Interviewer: The target is a bacterial GxxExxY protein, with this sequence: MANLVEKDLSYKVVGILFGVYNGLGGGYQEKYYQRAIARELRRQGIEFKEQLVMPLEFGGQPIGRYFLDFLIEDRMVLEVKATSRFYFRDVKQVLAYLKRANIELGVLANFSRNNLQLKRVLRGHSR

The starting minibinder is: MEIKLTEEELKAVLKPLSPWIKITLDNDKKKGEKIVTLTVKNDPKMLEIIRALFFAANEILDAQ

Designer: All the structures and binding effects discussed here are computed predictions, not laboratory measurements.

Interviewer: The first trial is E33K, where the binder's second strand rests against target L95. What happens?

Designer: Predicted affinity is essentially unchanged, so the starting design remains the incumbent, our best so far. Lysine also touches L95, suggesting that the sign of the charge matters little here.

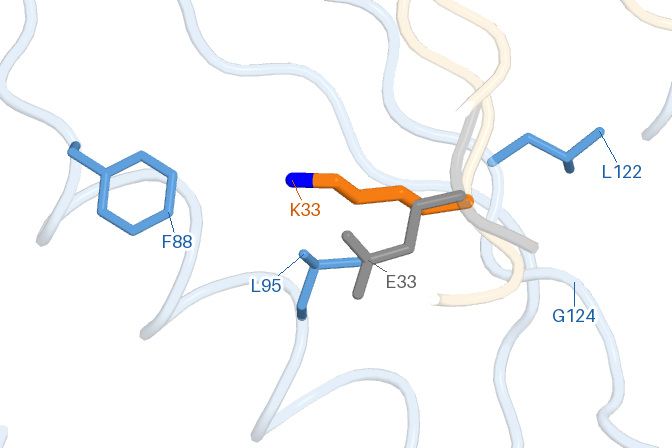
E33K near target F88 and L95, with the old side chain gray, the new one orange and target residues blue. Throughout, dashed lines are the polar contacts of just the one model drawn; a bond that most other predictions lack is treated as absent in the text.

Interviewer: On the binder's second helix, F55 contacts target L4, S10, Y11 and V14. What does F55L do?

Designer: Predicted affinity rises, and the substitution is kept. Leucine gives up L4 but retains the others. Target Y11 also changes partners, losing binder M1 and R51 and gaining binder E2. A smaller hydrophobic side chain may sit more comfortably against this target helix.

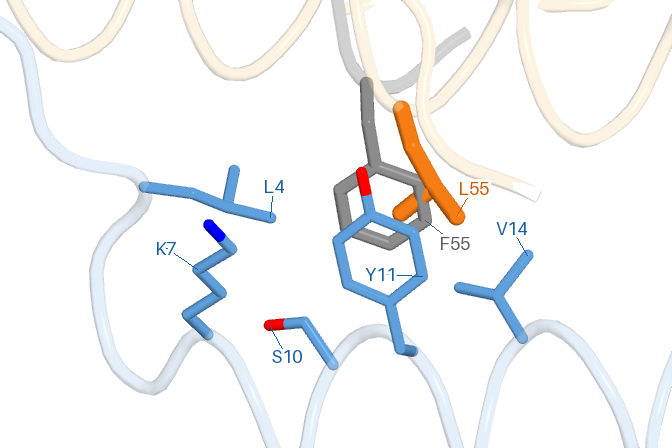
F55L among target L4, S10, Y11 and V14.

Interviewer: Binder R51 lies against target V14 and F18. What about reversing its charge with R51E?

Designer: Predicted affinity holds level, and the incumbent stays. Glutamate keeps those contacts and hydrogen-bonds to the backbone of target G15, so the positive charge seems dispensable.

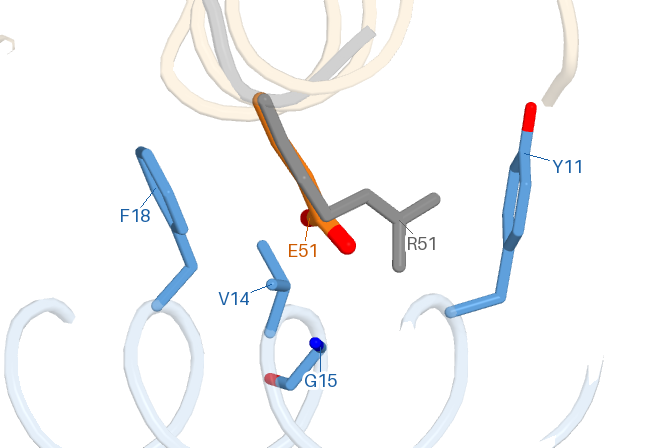
R51E beside target V14, G15 and F18.

Interviewer: And L55I, where the binder's leucine meets target S10, Y11 and V14?

Designer: That is expected to be a weaker binder, so leucine stays. Isoleucine loses S10, while binder D62 loses its packing against target V5 and L122. Branching next to the backbone may alter how the helix settles.

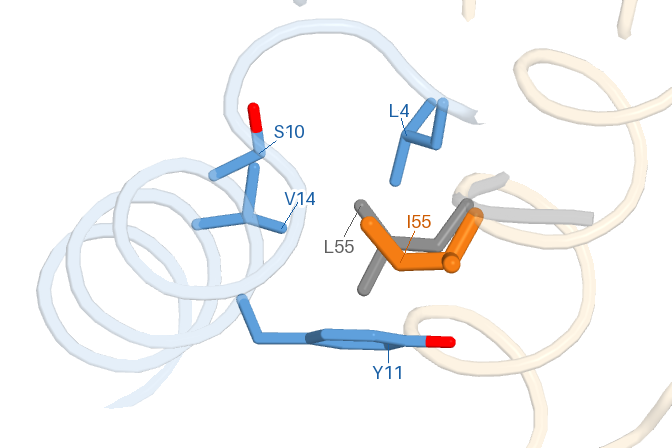
L55I beside target S10, Y11 and V14.

Interviewer: Binder G32 shares a backbone hydrogen bond with target G124. How does G32D fare?

Designer: Predicted affinity hardly moves, and glycine is retained. Aspartate preserves the bond and adds packing against G124, apparently to little effect.

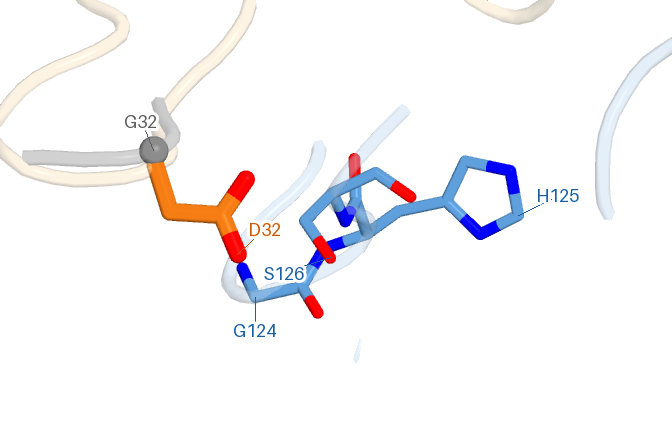
G32D near target G124 and H125.

Interviewer: Next come K34I, V40Y, K41Y and F54V together. Binder K34 and V40 pair through their backbones with target L122 and L116. Binder K41 grazes target Y21, N114 and N115, and binder F54 contacts target V14 and L118.

Designer: Predicted affinity falls sharply, and the set is discarded. The binder can no longer be placed reliably, so there are no new contacts to interpret. Tyrosine might crowd position 40, or valine underfill position 54, but neither is tested alone.

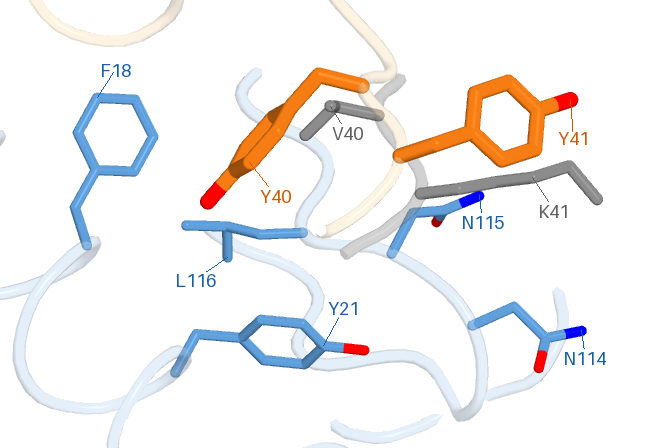
V40Y and K41Y near target F18, Y21, N115 and L116.

Interviewer: What about T37S with N58V? Binder T37 touches and hydrogen-bonds to target K119, as binder N58 does with target R120.

Designer: Predicted affinity is much the same, so neither is adopted. Serine keeps only the hydrogen bond, and valine only the packing. Binder E59 gains a salt bridge to target K7 while other contacts disappear, so the changes may cancel.

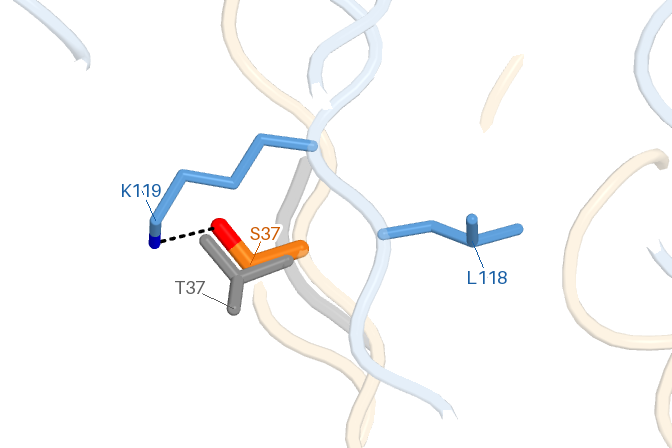
T37S beside target L118 and K119.

Interviewer: Another trial combines E2D, K31L, K41H and N42M. Binder E2 forms a salt bridge with target K7 and touches Y11. Binder K31 has no stable contact, K41 only glancing ones, and N42 packs against target Y21 with a backbone hydrogen bond.

Designer: This is expected to be a much weaker binder, and the incumbent stands. Aspartate keeps the bridge but loses Y11, methionine loses Y21, and leucine stays uninvolved. Histidine bonds to the backbone of target N114. Losing those tyrosine contacts may outweigh the gains, though the substitutions cannot be separated.

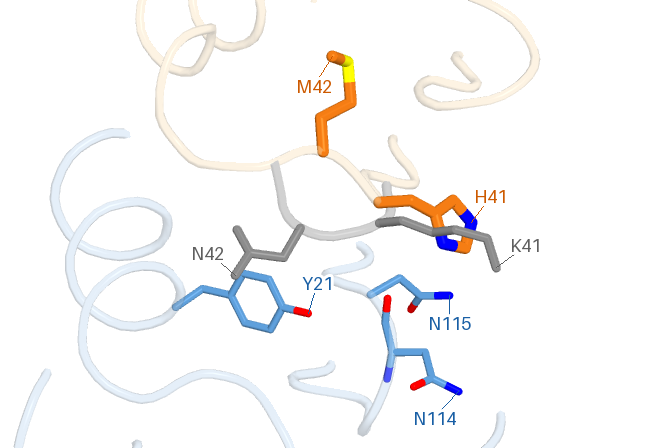
N42M and K41H near target Y21, N114 and N115.

Interviewer: R51E returns with N58A. Binder R51 touches target V14 and F18, while binder N58 hydrogen-bonds to target R120. What follows?

Designer: A rise in predicted affinity makes this the incumbent. Glutamate touches only F18. Alanine lies against R120 without the hydrogen bond, and binder F54 now reaches R120 too. Since R51E alone makes little difference, alanine probably matters, by itself or in combination. The F54 contact also appears in the neutral N58V trial, so alanine's small size and preference for helices are likelier explanations.

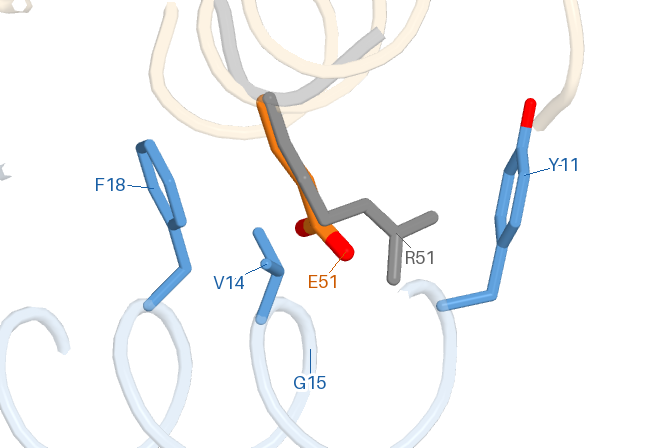
R51E near target Y11, V14 and F18.

Interviewer: Now take G32N, K34I, F54W and D62E. Binder G32 and K34 pair with target G124 and L122, and binder F54 contacts target V14, L118 and R120. Binder D62 touches target L4, V5 and L122, bonds to the V5 backbone and forms a salt bridge with R120.

Designer: Predicted affinity falls a long way, and none is kept. Yet those hydrogen bonds and the bridge survive. Glutamate loses the packing against L4 and V5, while tryptophan extends to target K119. Larger side chains might displace the helix, but the contacts do not clearly explain so large a fall.

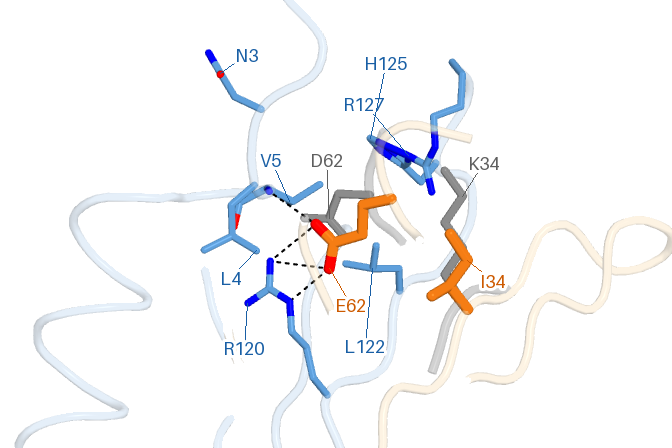
D62E and K34I near target L4, V5, R120 and L122.

Interviewer: Binder K34 and V36 make backbone hydrogen bonds to target L122 and R120. What do K34N and V36R do?

Designer: They give a steep fall in predicted affinity and are dropped. No dependable arrangement of the complex emerges. Valine suits a strand and asparagine generally suits it poorly, so the pair may undermine the backbone pairing. Arginine could also repel target R120.

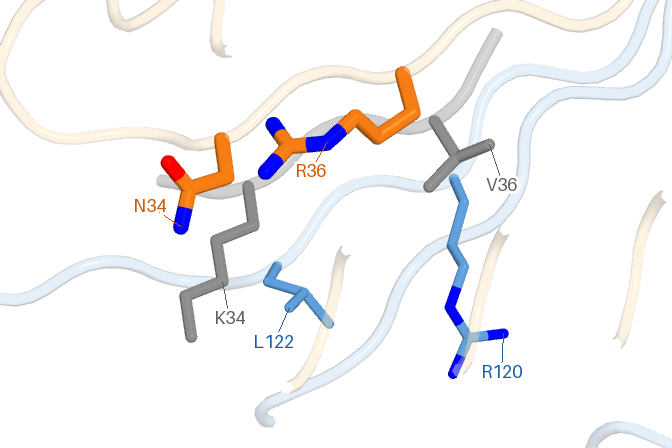
K34N and V36R beside target R120 and L122.

Interviewer: What about T37S alone, where the binder's threonine touches and bonds to target K119?

Designer: Predicted affinity is steady, leaving the incumbent in place. Serine keeps the hydrogen bond, though both it and binder I35 lack the earlier packing against K119. Threonine's methyl group appears to add little.

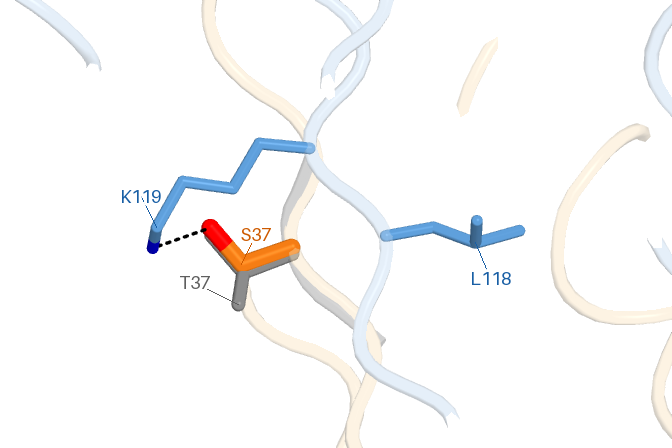
T37S next to target L118 and K119.

Interviewer: And T37S alongside K22S, K30E and E33I? Neither binder lysine has a lasting target contact, while E33 rests against target L95.

Designer: This is expected to be a stronger binder, and all four carry forward. Isoleucine still touches L95, S37 bonds to target K119, and positions 22 and 30 remain uninvolved. A hydrophobic neighbor may suit L95, or removing lysines may help beside this positively charged target strand. The contacts do not settle which.

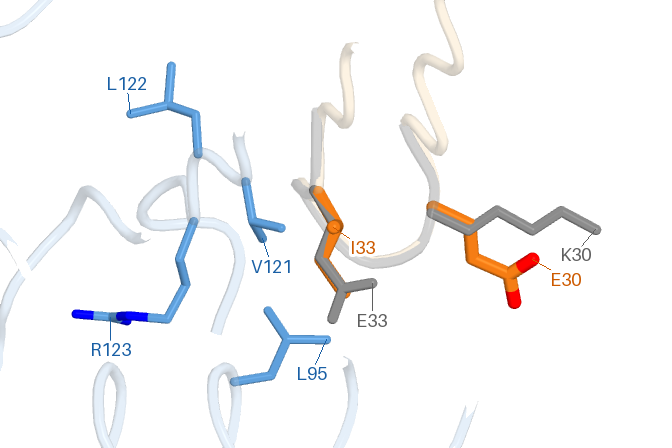
E33I and K30E with target L95, V121 and R123.

Interviewer: Binder A63 sits against target N3. What does A63K bring?

Designer: No appreciable change in predicted affinity, so alanine stays. Lysine only brushes N3, and binder E59 loses contact with it, suggesting that this edge contributes little.

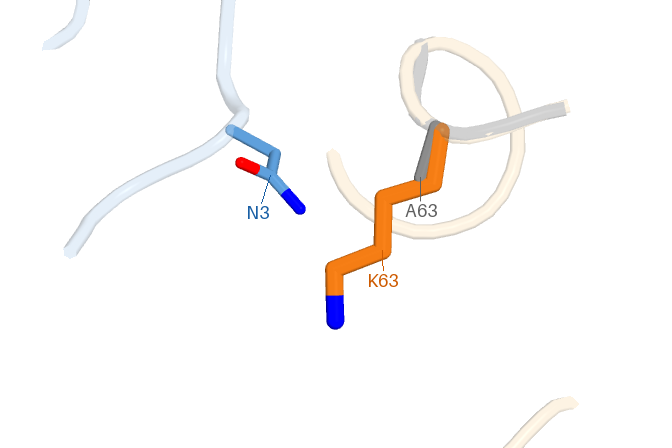
A63K beside target N3.

Interviewer: Consider G32Q, I35A, T39S and D62Y. Binder G32 pairs with target G124, I35 contacts target K119 and V121, and T39 meets target N115 and Q117. Binder D62 has its bonds to target V5 and R120.

Designer: The design is expected to be a far weaker binder and is set aside. Glutamine loses the backbone pairing. Tyrosine touches target L4 and L122 but forfeits the hydrogen bond and salt bridge. Alanine keeps its neighbors, and serine bonds to N115. The lost polar links are plausible causes, although no substitution is isolated.

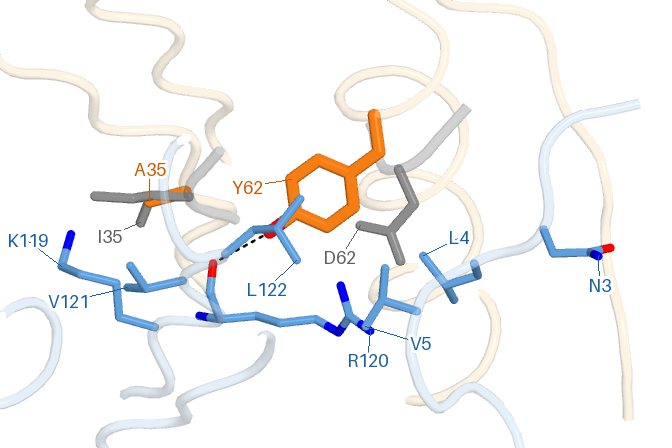
D62Y and I35A near target V5, K119, R120 and V121.

Interviewer: Binder I50 leans on target F18. How does I50G fare?

Designer: Predicted affinity rises, and glycine joins the incumbent. It scarcely reaches F18, which now contacts binder V40. Removing bulk may let that ring settle against the binder's strand, offsetting glycine's usual cost in a helix.

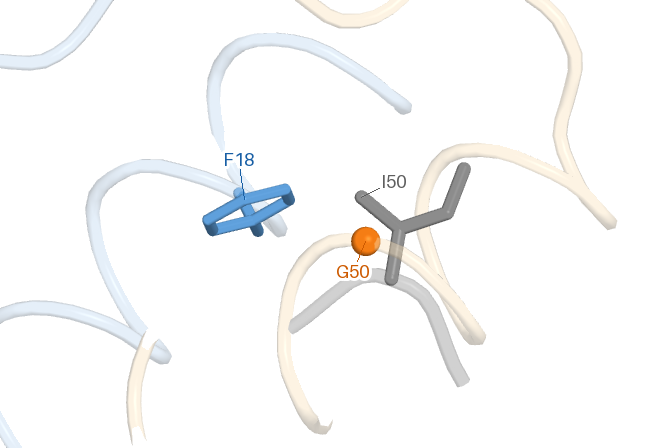
I50G beside target F18.

Interviewer: Which design comes out best overall?

Designer: The one carrying K22S, K30E, E33I, T37S, I50G, R51E, F55L and N58A, expected to be a far stronger binder than the start: MEIKLTEEELKAVLKPLSPWISITLDNDKEKGIKIVSLTVKNDPKMLEIGEALFLAAAEILDAQ

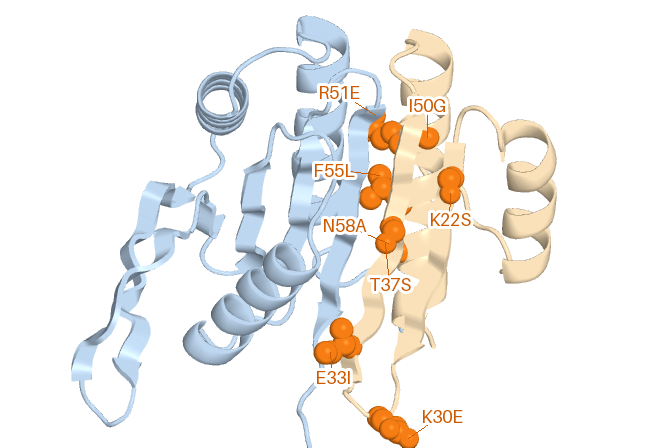
The final complex, with the target pale blue, the binder pale orange and side chains changed from the start as orange spheres.

Interviewer: What does this target want from a binder?

Designer: The predictions favor a strand whose backbone at binder positions 32, 34, 36, 38 and 40 pairs with the target from G124 back to L116. Along it, hydrophobic I33 meets target L95, I35 meets target K119 and V121, and L38 and V40 meet target F18. Either serine or threonine at 37 supplies a hydroxyl for target K119.

On the binder's helix, they favor hydrophobic L47 against target F18 and Y21, F54 against target V14 and L118, and leucine over phenylalanine or isoleucine at 55. Glycine suits 50, alanine suits 58 alongside E51, and aspartate at 62 links target V5 and R120. Reversing the charge at 33 or 51 alone matters little.

They disfavor combinations that disturb the paired strand, enlarge positions 54 and 62, or remove loop contacts with target Y11 and Y21. Those warnings come from grouped substitutions, so each position's share remains uncertain.